Designing a minibinder against POP5

The target is ribonuclease P/MRP protein subunit POP5 from Patellogastropoda.

Target sequence: MSDLSCDSLHLPAFRYIVFEIVFVNKKPVEYVLNNYDVNTAIRAAVLQAHGDFGLGILQNSLHVKYMSNHQDVILVKARRGAHKLLQTAVTMFLKKIKTFDVVCRTLHIGGTIKACQKFLLQYYRKQLPALMLKCSNLDEMKEIQEVILSTCCGLESDKKLGCLT

Starting binder sequence: GIIKAIKEILEAMIKVLMGMSDDEDFEDEDIDMIADVLVDQFFKVLEKRAKNEDDKKQKKKLKKQKKNFRKQLKKKLKKMVKKIKR

In silico complex, binder last:
Amino acid sequence: MSDLSCDSLHLPAFRYIVFEIVFVNKKPVEYVLNNYDVNTAIRAAVLQAHGDFGLGILQNSLHVKYMSNHQDVILVKARRGAHKLLQTAVTMFLKKIKTFDVVCRTLHIGGTIKACQKFLLQYYRKQLPALMLKCSNLDEMKEIQEVILSTCCGLESDKKLGCLT
Amino acid sequence: GIIKAIKEILEAMIKVLMGMSDDEDFEDEDIDMIADVLVDQFFKVLEKRAKNEDDKKQKKKLKKQKKNFRKQLKKKLKKMVKKIKR
């Protein structure tokens, strides 16, 4: 990192990379990504790409901050500068998670968690129109309304739900 | 099914709101954006299915229902986010 003057104290010390994990073969329905498998695969990829020296550089700053349950999307924190080592390792050397062949792609690099959150919300938002257009009748639309409210409220009662008929 | 796929995406979006930042404040604007996206997409589909440009009462009714649902959803999302932060 070049010295940018005394303003360097205000520069973000970290970068956050959003990766999509694409399973080469259809992912088994019962398998959901978990912290252990993802961290193991990332660290193995870093070791393969950059050796013990590269792993040492990344080790203390490398954290998986977000993992989707079903969309195979992860967010990984790394120190600014070293995050490029992470990106190369994940996109070019990470070829398996557990026993499954994968290809990983960078979706976004942000300087803050909030920037990555806004990206992820937009990324997921783009997937909703096609799914909602596939609903065939008003009963499904009523069910979607109930799902929206219940998912957002957790265990709260749906008695307050406005009905659409 | 389609409902399951929609639920999974909604859960992913909510998990984004709830589970990432130790130090960054969620702003009401971020919660409002999610609510607006969900409501706009939902009622866009309902408005298409109505097809009924001849019925101003139905169009006005849908507009009112959209406004009420948006208000309800924003309130519930903000309540959930407060619960998680505590």
């Amino acid at each position: 990192m070049s010295d940018l003057s005394c303003d360097s104290l205000h520069l973000p010390a970290f970068r956050y990379i959003v990766f999509e994990i694409v399973f080469v073969n259809k992912k088994p329905v019962e398998y959901v990504l978990n912290n252990y498998d993802v961290n193991t695969a990332i660290r193995a990829a870093v070791l393969q790409a950059h050796g013990d020296f590269g792993l040492g550089i990344l080790q203390n700053s490398l954290h998986v901050k977000y993992m989707s349950n079903h969309q195979d999307v992860i967010l990984v924190k790394a120190r600014r500068g070293a995050h490029k080592l992470l990106q190369t390792a994940v996109t070019m050397f990470l070829k398996k998670i557990k026993t499954f062949d994968v290809v990983c792609r960078t979706l976004h690099i942000g300087g803050t968690i909030k920037a990555c959150q806004k990206f992820l919300l937009q990324y997921y938002r783009k997937q909703l129109p096609a799914l909602m257009l596939k609903c065939s009748n008003l009963d499904e639309m009523k069910e979607i309304q109930e799902v929206i409210l219940s998912t957002c409220c957790g265990l709260e009662s749906d008695k307050k739900l406005g009905c659409l008929t | 099914g389609i409902i399951k796929a929609i639920k999974e995406i909604l859960e992913a979006m909510i998990k984004v709101l709830m589970g990432m930042s130790d130090d960054e404040d969620f702003e009401d604007e971020d919660i409002d954006m999610i609510a607006d996206v969900l409501v706009d997409q939902f009622f866009k589909v309902l408005e298409k299915r109505a097809k009924n440009e001849d019925d101003k009462k139905q169009k006005k009714k849908l507009k009112k229902q959209k406004k009420n649902f948006r208000k309800q959803l924003k309130k519930k999302l903000k309540k959930m986010v407060k619960k998680i932060k505590r």

All structures and binding effects here are computational predictions, not experimental measurements.

Q: What happens when the binder has alanine in place of Met13 and serine in place of Met20?

A: Predicted binding is essentially unchanged, and the starting design remains the parent sequence. Ala13 keeps target Tyr124 but loses Leu121, while Ser20 only grazes part of the patch methionine covered. Binder Leu17 and Leu38 gain hydrophobic contacts, which may compensate.

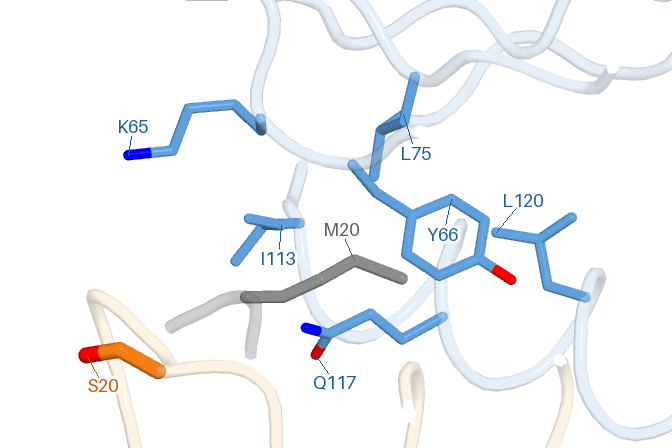
Serine (new, orange) in place of binder Met20 (old, gray), with target Tyr66, Leu75, Ile113 and Gln117 in blue. Each close-up shows one of several predicted models, with close polar atoms joined by dashes; the text counts only contacts that most of the models share.

Q: What about proline in place of Ile2, isoleucine in place of Val16 and aspartate in place of Phe26?

A: This mutant is predicted to improve binding and becomes the parent sequence. Pro2 adds contact with target Cys135, and Ile16 sits against target Leu120, Leu121 and Tyr124, as valine did. Asp26, in the second helix, trades contact with target Gln117 for salt bridges to Lys114 and Lys118. Matching that positive charge plausibly helps, though no mutation is tested alone.

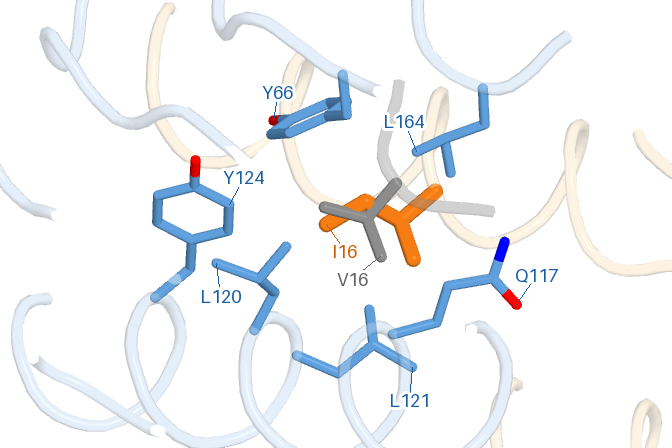
Isoleucine in place of Val16, with target Leu120, Leu121 and Tyr124.

Q: How do glutamine in place of Gly19 and isoleucine in place of Gln72 fare?

A: The predicted effect is positive, and both are carried forward. Gln19 merely brushes the target. In the third helix, Gln72 had no stable contact in the parent sequence, whereas Ile72 meets target Leu161, a hydrophobic pairing that may explain the gain.

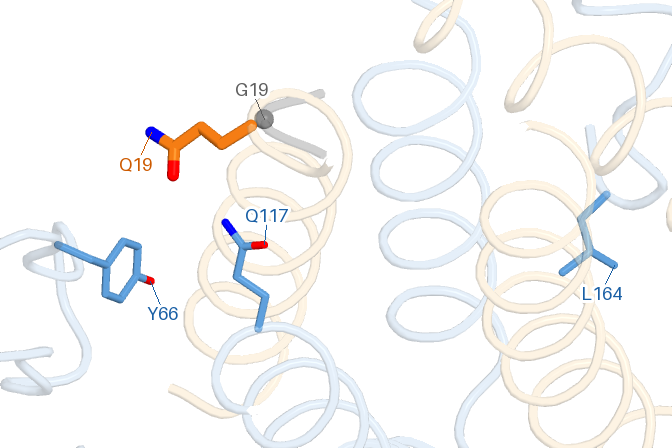
Glutamine in place of Gly19, with target Tyr66 and Gln117.

Q: What follows from threonine in place of Ile9, valine in place of Ile16 and proline in place of Phe42?

A: The predicted effect is strongly negative, so the parent sequence stays. Thr9 loses target Gln127, while Val16 keeps the same neighbors. Pro42 gives up target Ile144, Gln145 and Cys163, and proline may also distort the second helix.

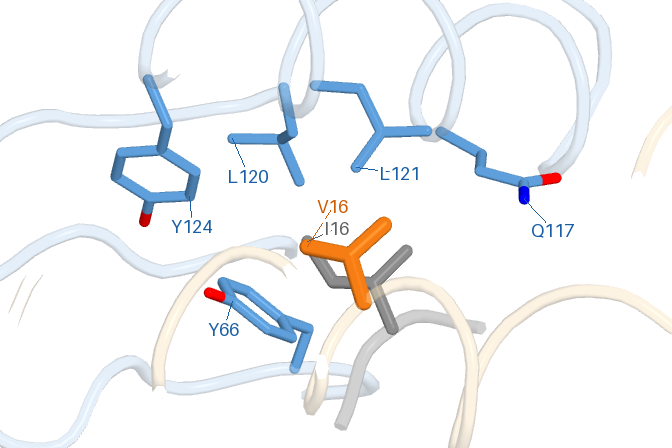
Valine in place of Ile16, with target Tyr66, Leu121 and Tyr124.

Q: And valine in place of Ile6, methionine in place of Leu73 and tyrosine in place of Leu77?

A: These are predicted to impair binding and are dropped. The shorter Val6 no longer reaches target Met132. Met73 keeps target Ile148, and Tyr77 adds a hydrogen bond to target Thr151, apparently too little to offset thinner packing along the first helix.

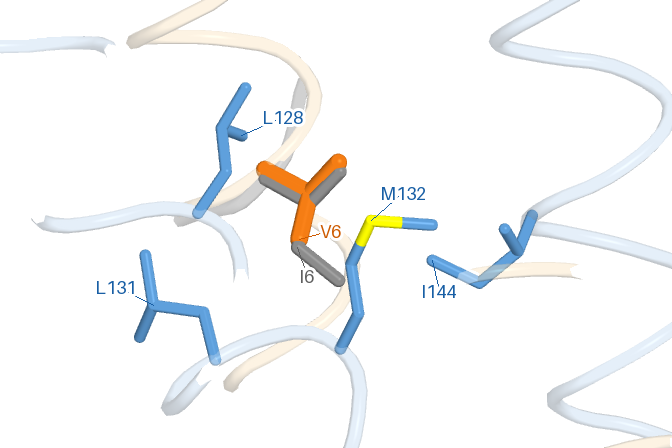
Valine in place of Ile6, with target Leu131, Met132 and Ile144.

Q: What do threonine in place of Ala12, phenylalanine in place of Met13 and histidine in place of Phe69 do?

A: They are predicted to impair binding greatly and are not kept. The binder shifts on the target. Thr12 gains a hydrogen bond to target Tyr66, but Phe13 loses target Arg125 and Leu128. The more polar His69 leaves target Ile148 and Leu149, probably sacrificing useful hydrophobic packing.

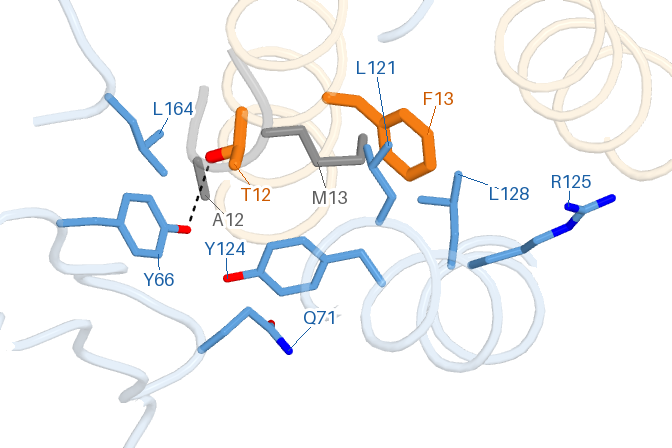
Phenylalanine in place of Met13 and threonine in place of Ala12, with target Tyr66, Tyr124 and Leu128.

Q: How does the binder respond to lysine in place of Ile6, glutamate in place of Asp30 and methionine in place of Phe42?

A: The predicted effect is large and negative; the parent sequence stands. Lys6 leaves target Met132 and Ile144 and lies near target Lys134, where like charges may repel. Glu30 loses the salt bridge to target Lys118, and Met42 retains only target Ile144.

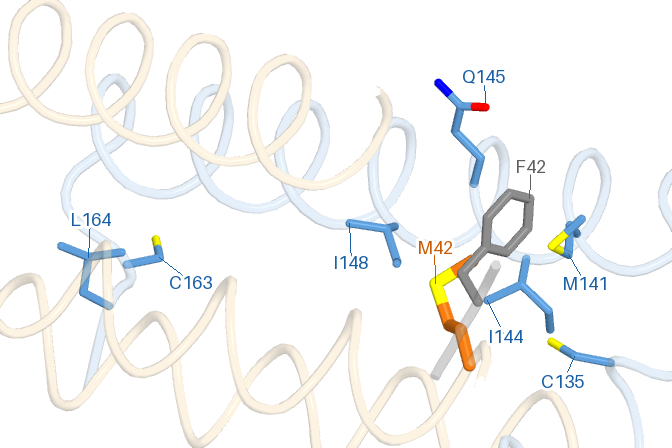
Methionine in place of Phe42, with target Met141, Ile144 and Gln145.

Q: What comes of phenylalanine in place of Leu10 and histidine in place of Lys15?

A: The pair is predicted to impair binding and is set aside. Phe10 loses target Leu128, perhaps because a rigid ring fits less well. His15 hydrogen-bonds to target Tyr66 but forfeits lysine's bonds to Asn69 and the Met67 backbone.

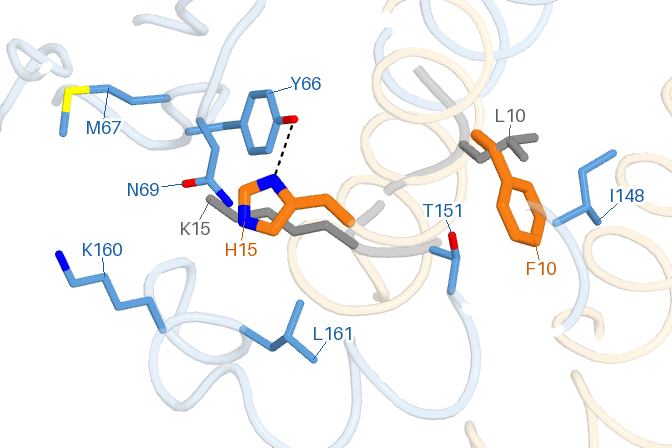
Phenylalanine in place of Leu10 and histidine in place of Lys15, with target Tyr66, Asn69 and Ile148.

Q: What about glutamate in place of both Ile3 and Leu10, with leucine in place of Lys76?

A: The predicted effect is strongly negative, and the mutant is discarded. Its placement is too uncertain for new contacts to be read. Ile3 lay beside target Glu140 and Glu143, and Leu10 against target Leu128 and Ile148, so glutamate may bring repulsion at one site and buried charge at the other. Lys76 had touched target Cys153 and Leu161.

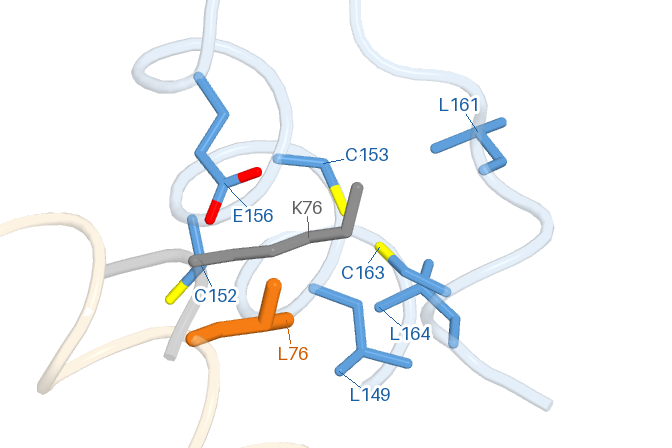
Leucine in place of Lys76, with target Cys153, Glu156 and Leu161.

Q: What results from tryptophan in place of Ile6, histidine in place of Glu8 and tyrosine in place of Val37?

A: The mutant is predicted to impair binding severely and is not adopted. Trp6 additionally reaches target Leu128 and Ile148, His8 hydrogen-bonds to target His70, and Tyr37 bonds to the target's Arg125 backbone. These gains do not explain the result. Binder Pro2 and Ile3 lose contacts, hinting that bulk displaces the start of the helix.

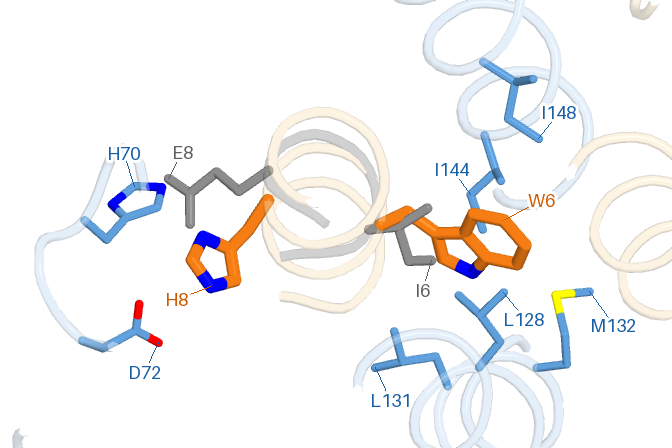
Tryptophan in place of Ile6 and histidine in place of Glu8, with target His70, Leu131 and Ile144.

Q: How do methionine in place of Ala5, valine in place of Ile16 and threonine in place of Ile34 compare?

A: The predicted effect is negative, leaving the parent sequence as it is. All three keep their target neighbors, so their contacts offer little explanation. Elsewhere, binder Asp26 loses its salt bridge to target Lys118.

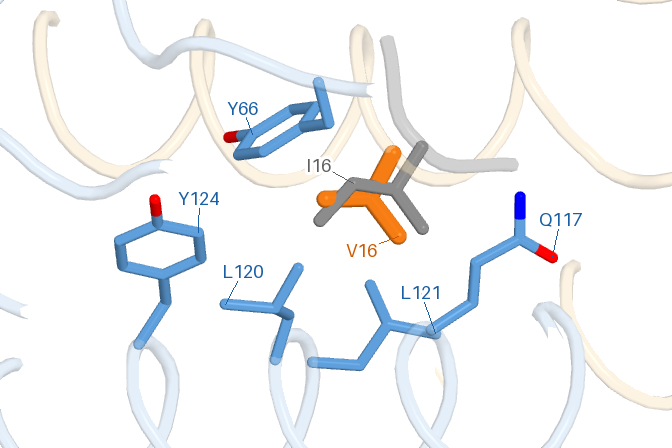
Valine in place of Ile16, with target Gln117, Leu120 and Tyr124.

Q: And alanine in place of Leu17, histidine in place of Asp30 and tyrosine in place of Leu46?

A: Together they are predicted to impair binding, and none is retained. Positions 17 and 30 both lose target Leu121, and His30 exchanges the salt bridge to target Lys118 for a probably weaker hydrogen bond to Gln117. Tyr46 swaps target Leu164 for Leu138.

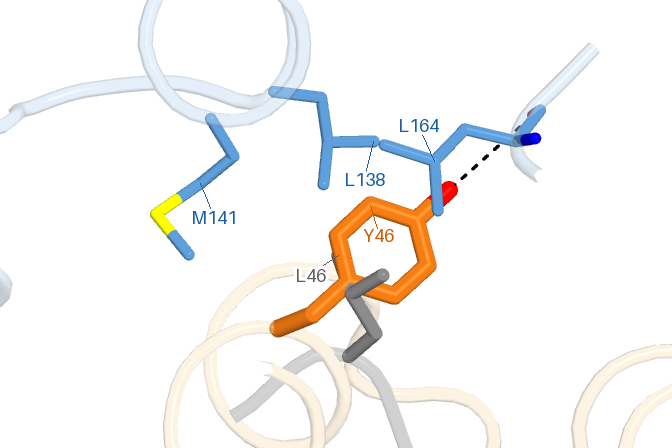
Tyrosine in place of Leu46, with target Leu138, Met141 and Leu164 and the old binder overlaid on the new pose.

Q: What happens with threonine in place of Leu10, glutamate in place of Met33 and lysine in place of Leu77?

A: The predicted effect is sharply negative, so the parent sequence is kept. Thr10 holds only target Thr151, losing Leu128, Ile148 and Cys152. Glu33 lets go of target Gln122 and Arg125, and Lys77 of target Cys152. Polar side chains seem poor substitutes at these packing positions.

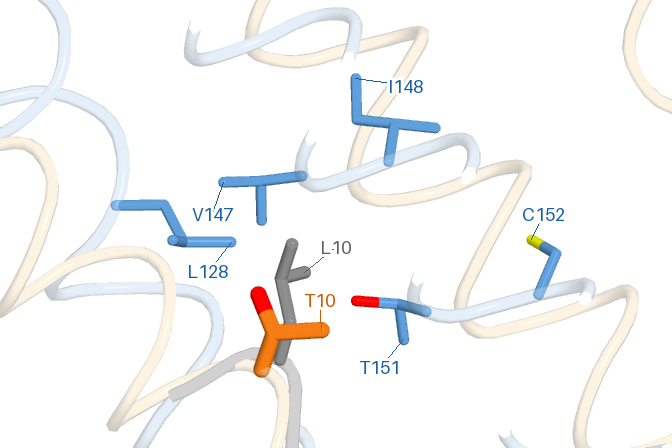
Threonine in place of Leu10, with target Leu128, Ile148 and Thr151.

Q: What about methionine in place of both Lys7 and Ile9, with phenylalanine in place of Met13?

A: This combination is predicted to impair binding greatly and is dropped. No reliable complex emerges, so the fate of the old contacts, including target Val147, Tyr124 and Leu128, is unclear. Phe13 appears in both this mutant and the earlier shifted one, suggesting that its ring is too bulky where alanine was tolerated.

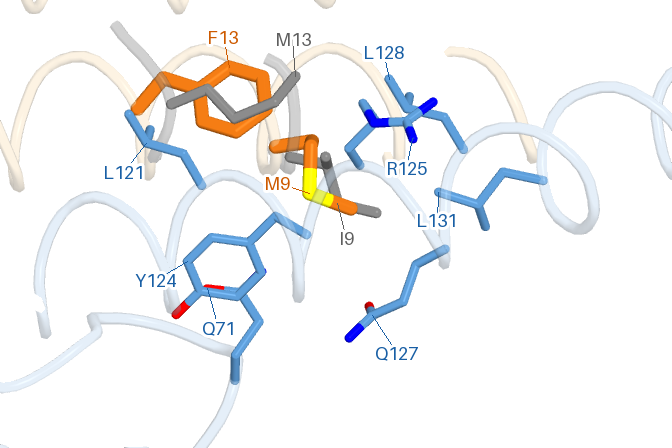
Methionine in place of Ile9 and phenylalanine in place of Met13, with target Tyr124 and Leu128.

Q: How do valine in place of Ile16 and glutamine in place of Ile72 fare?

A: These two reversions have a large negative predicted effect and are not kept. Val16 loses target Tyr124, and Gln72 touches target Leu149 instead of Leu161. At least one of the isoleucines seems to matter, but their shares cannot be separated.

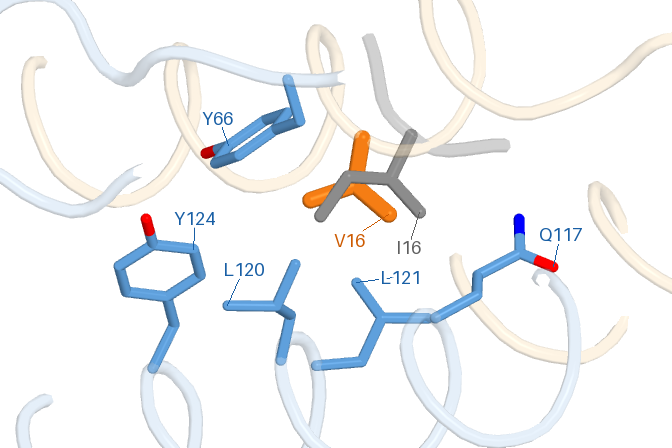
Valine in place of Ile16, with target Leu121 and Tyr124.

Q: What follows from asparagine in place of Ile16, leucine in place of Phe42 and valine in place of Lys76?

A: They are predicted to impair binding heavily; the parent sequence remains. Asn16 hydrogen-bonds to the target's Gln117 backbone but abandons Tyr66, Leu120, Leu121 and Tyr124, likely a poor trade. Leu42 keeps most of phenylalanine's neighbors, while Val76 exchanges target Cys153 and Leu161 for Cys152.

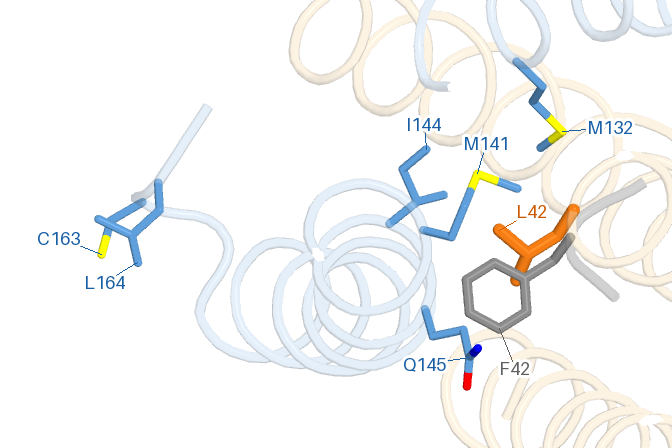
Leucine in place of Phe42, with target Met141, Ile144 and Gln145.

Q: What do threonine in place of Ile9, glutamine in place of Val45 and valine in place of Ile72 do?

A: The mutant is predicted to improve binding and becomes the parent sequence. Gln45 keeps target Met141 and adds hydrogen bonds to the Met132 and Cys135 backbone, a plausible source of the gain. Val72 still meets target Leu161. Thr9 keeps target Tyr124 and Leu128, so its earlier poor showing probably came from the accompanying mutations.

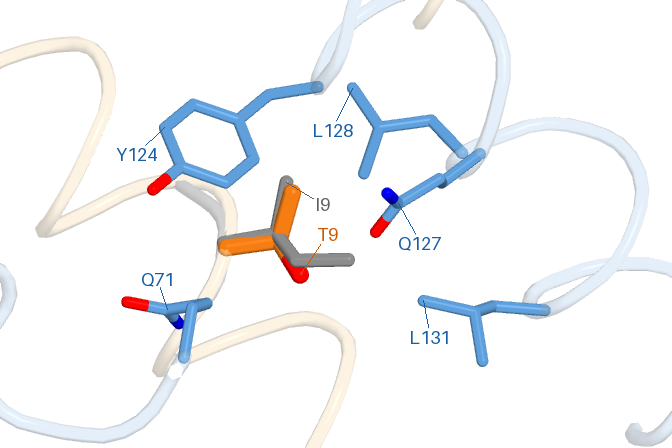
Threonine in place of Ile9, with target Tyr124, Gln127 and Leu128.

This mutant is the best overall, with a confidently modelled interface and predicted binding far better than at the start. It carries Pro2, Thr9, Ile16, Gln19, Asp26, Gln45 and Val72.

Final binder sequence: GPIKAIKETLEAMIKILMQMSDDEDDEDEDIDMIADVLVDQFFKQLEKRAKNEDDKKQKKKLKKQKKNFRKVLKKKLKKMVKKIKR

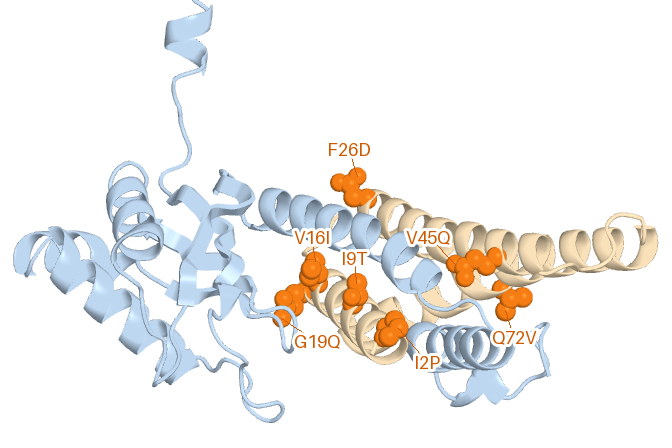
The final complex, with the target pale blue, the binder pale orange and side chains differing from the start as orange spheres.

Because mutations came in groups, preferences at single positions are inferences. The predictions favor medium-sized aliphatic side chains along the first helix: Ile6 against target Leu131, Met132 and Ile144, Leu10 against target Leu128, and Ile16 against target Leu120, Leu121 and Tyr124. They also favor Phe42 on target Met141 and Ile144, Phe69 on target Ile148 and Leu149, and a branched hydrophobic residue at 72 beside target Leu161.

Polar groups are favored where they have partners: Lys15 with target Asn69, Asp26 and Asp30 with target Lys114 and Lys118, and Gln45 with the target backbone. The predictions argue against charged or polar residues in the hydrophobic contacts at 6, 10 and 16, aromatic rings at 6, 10 and 13, and replacing Phe42.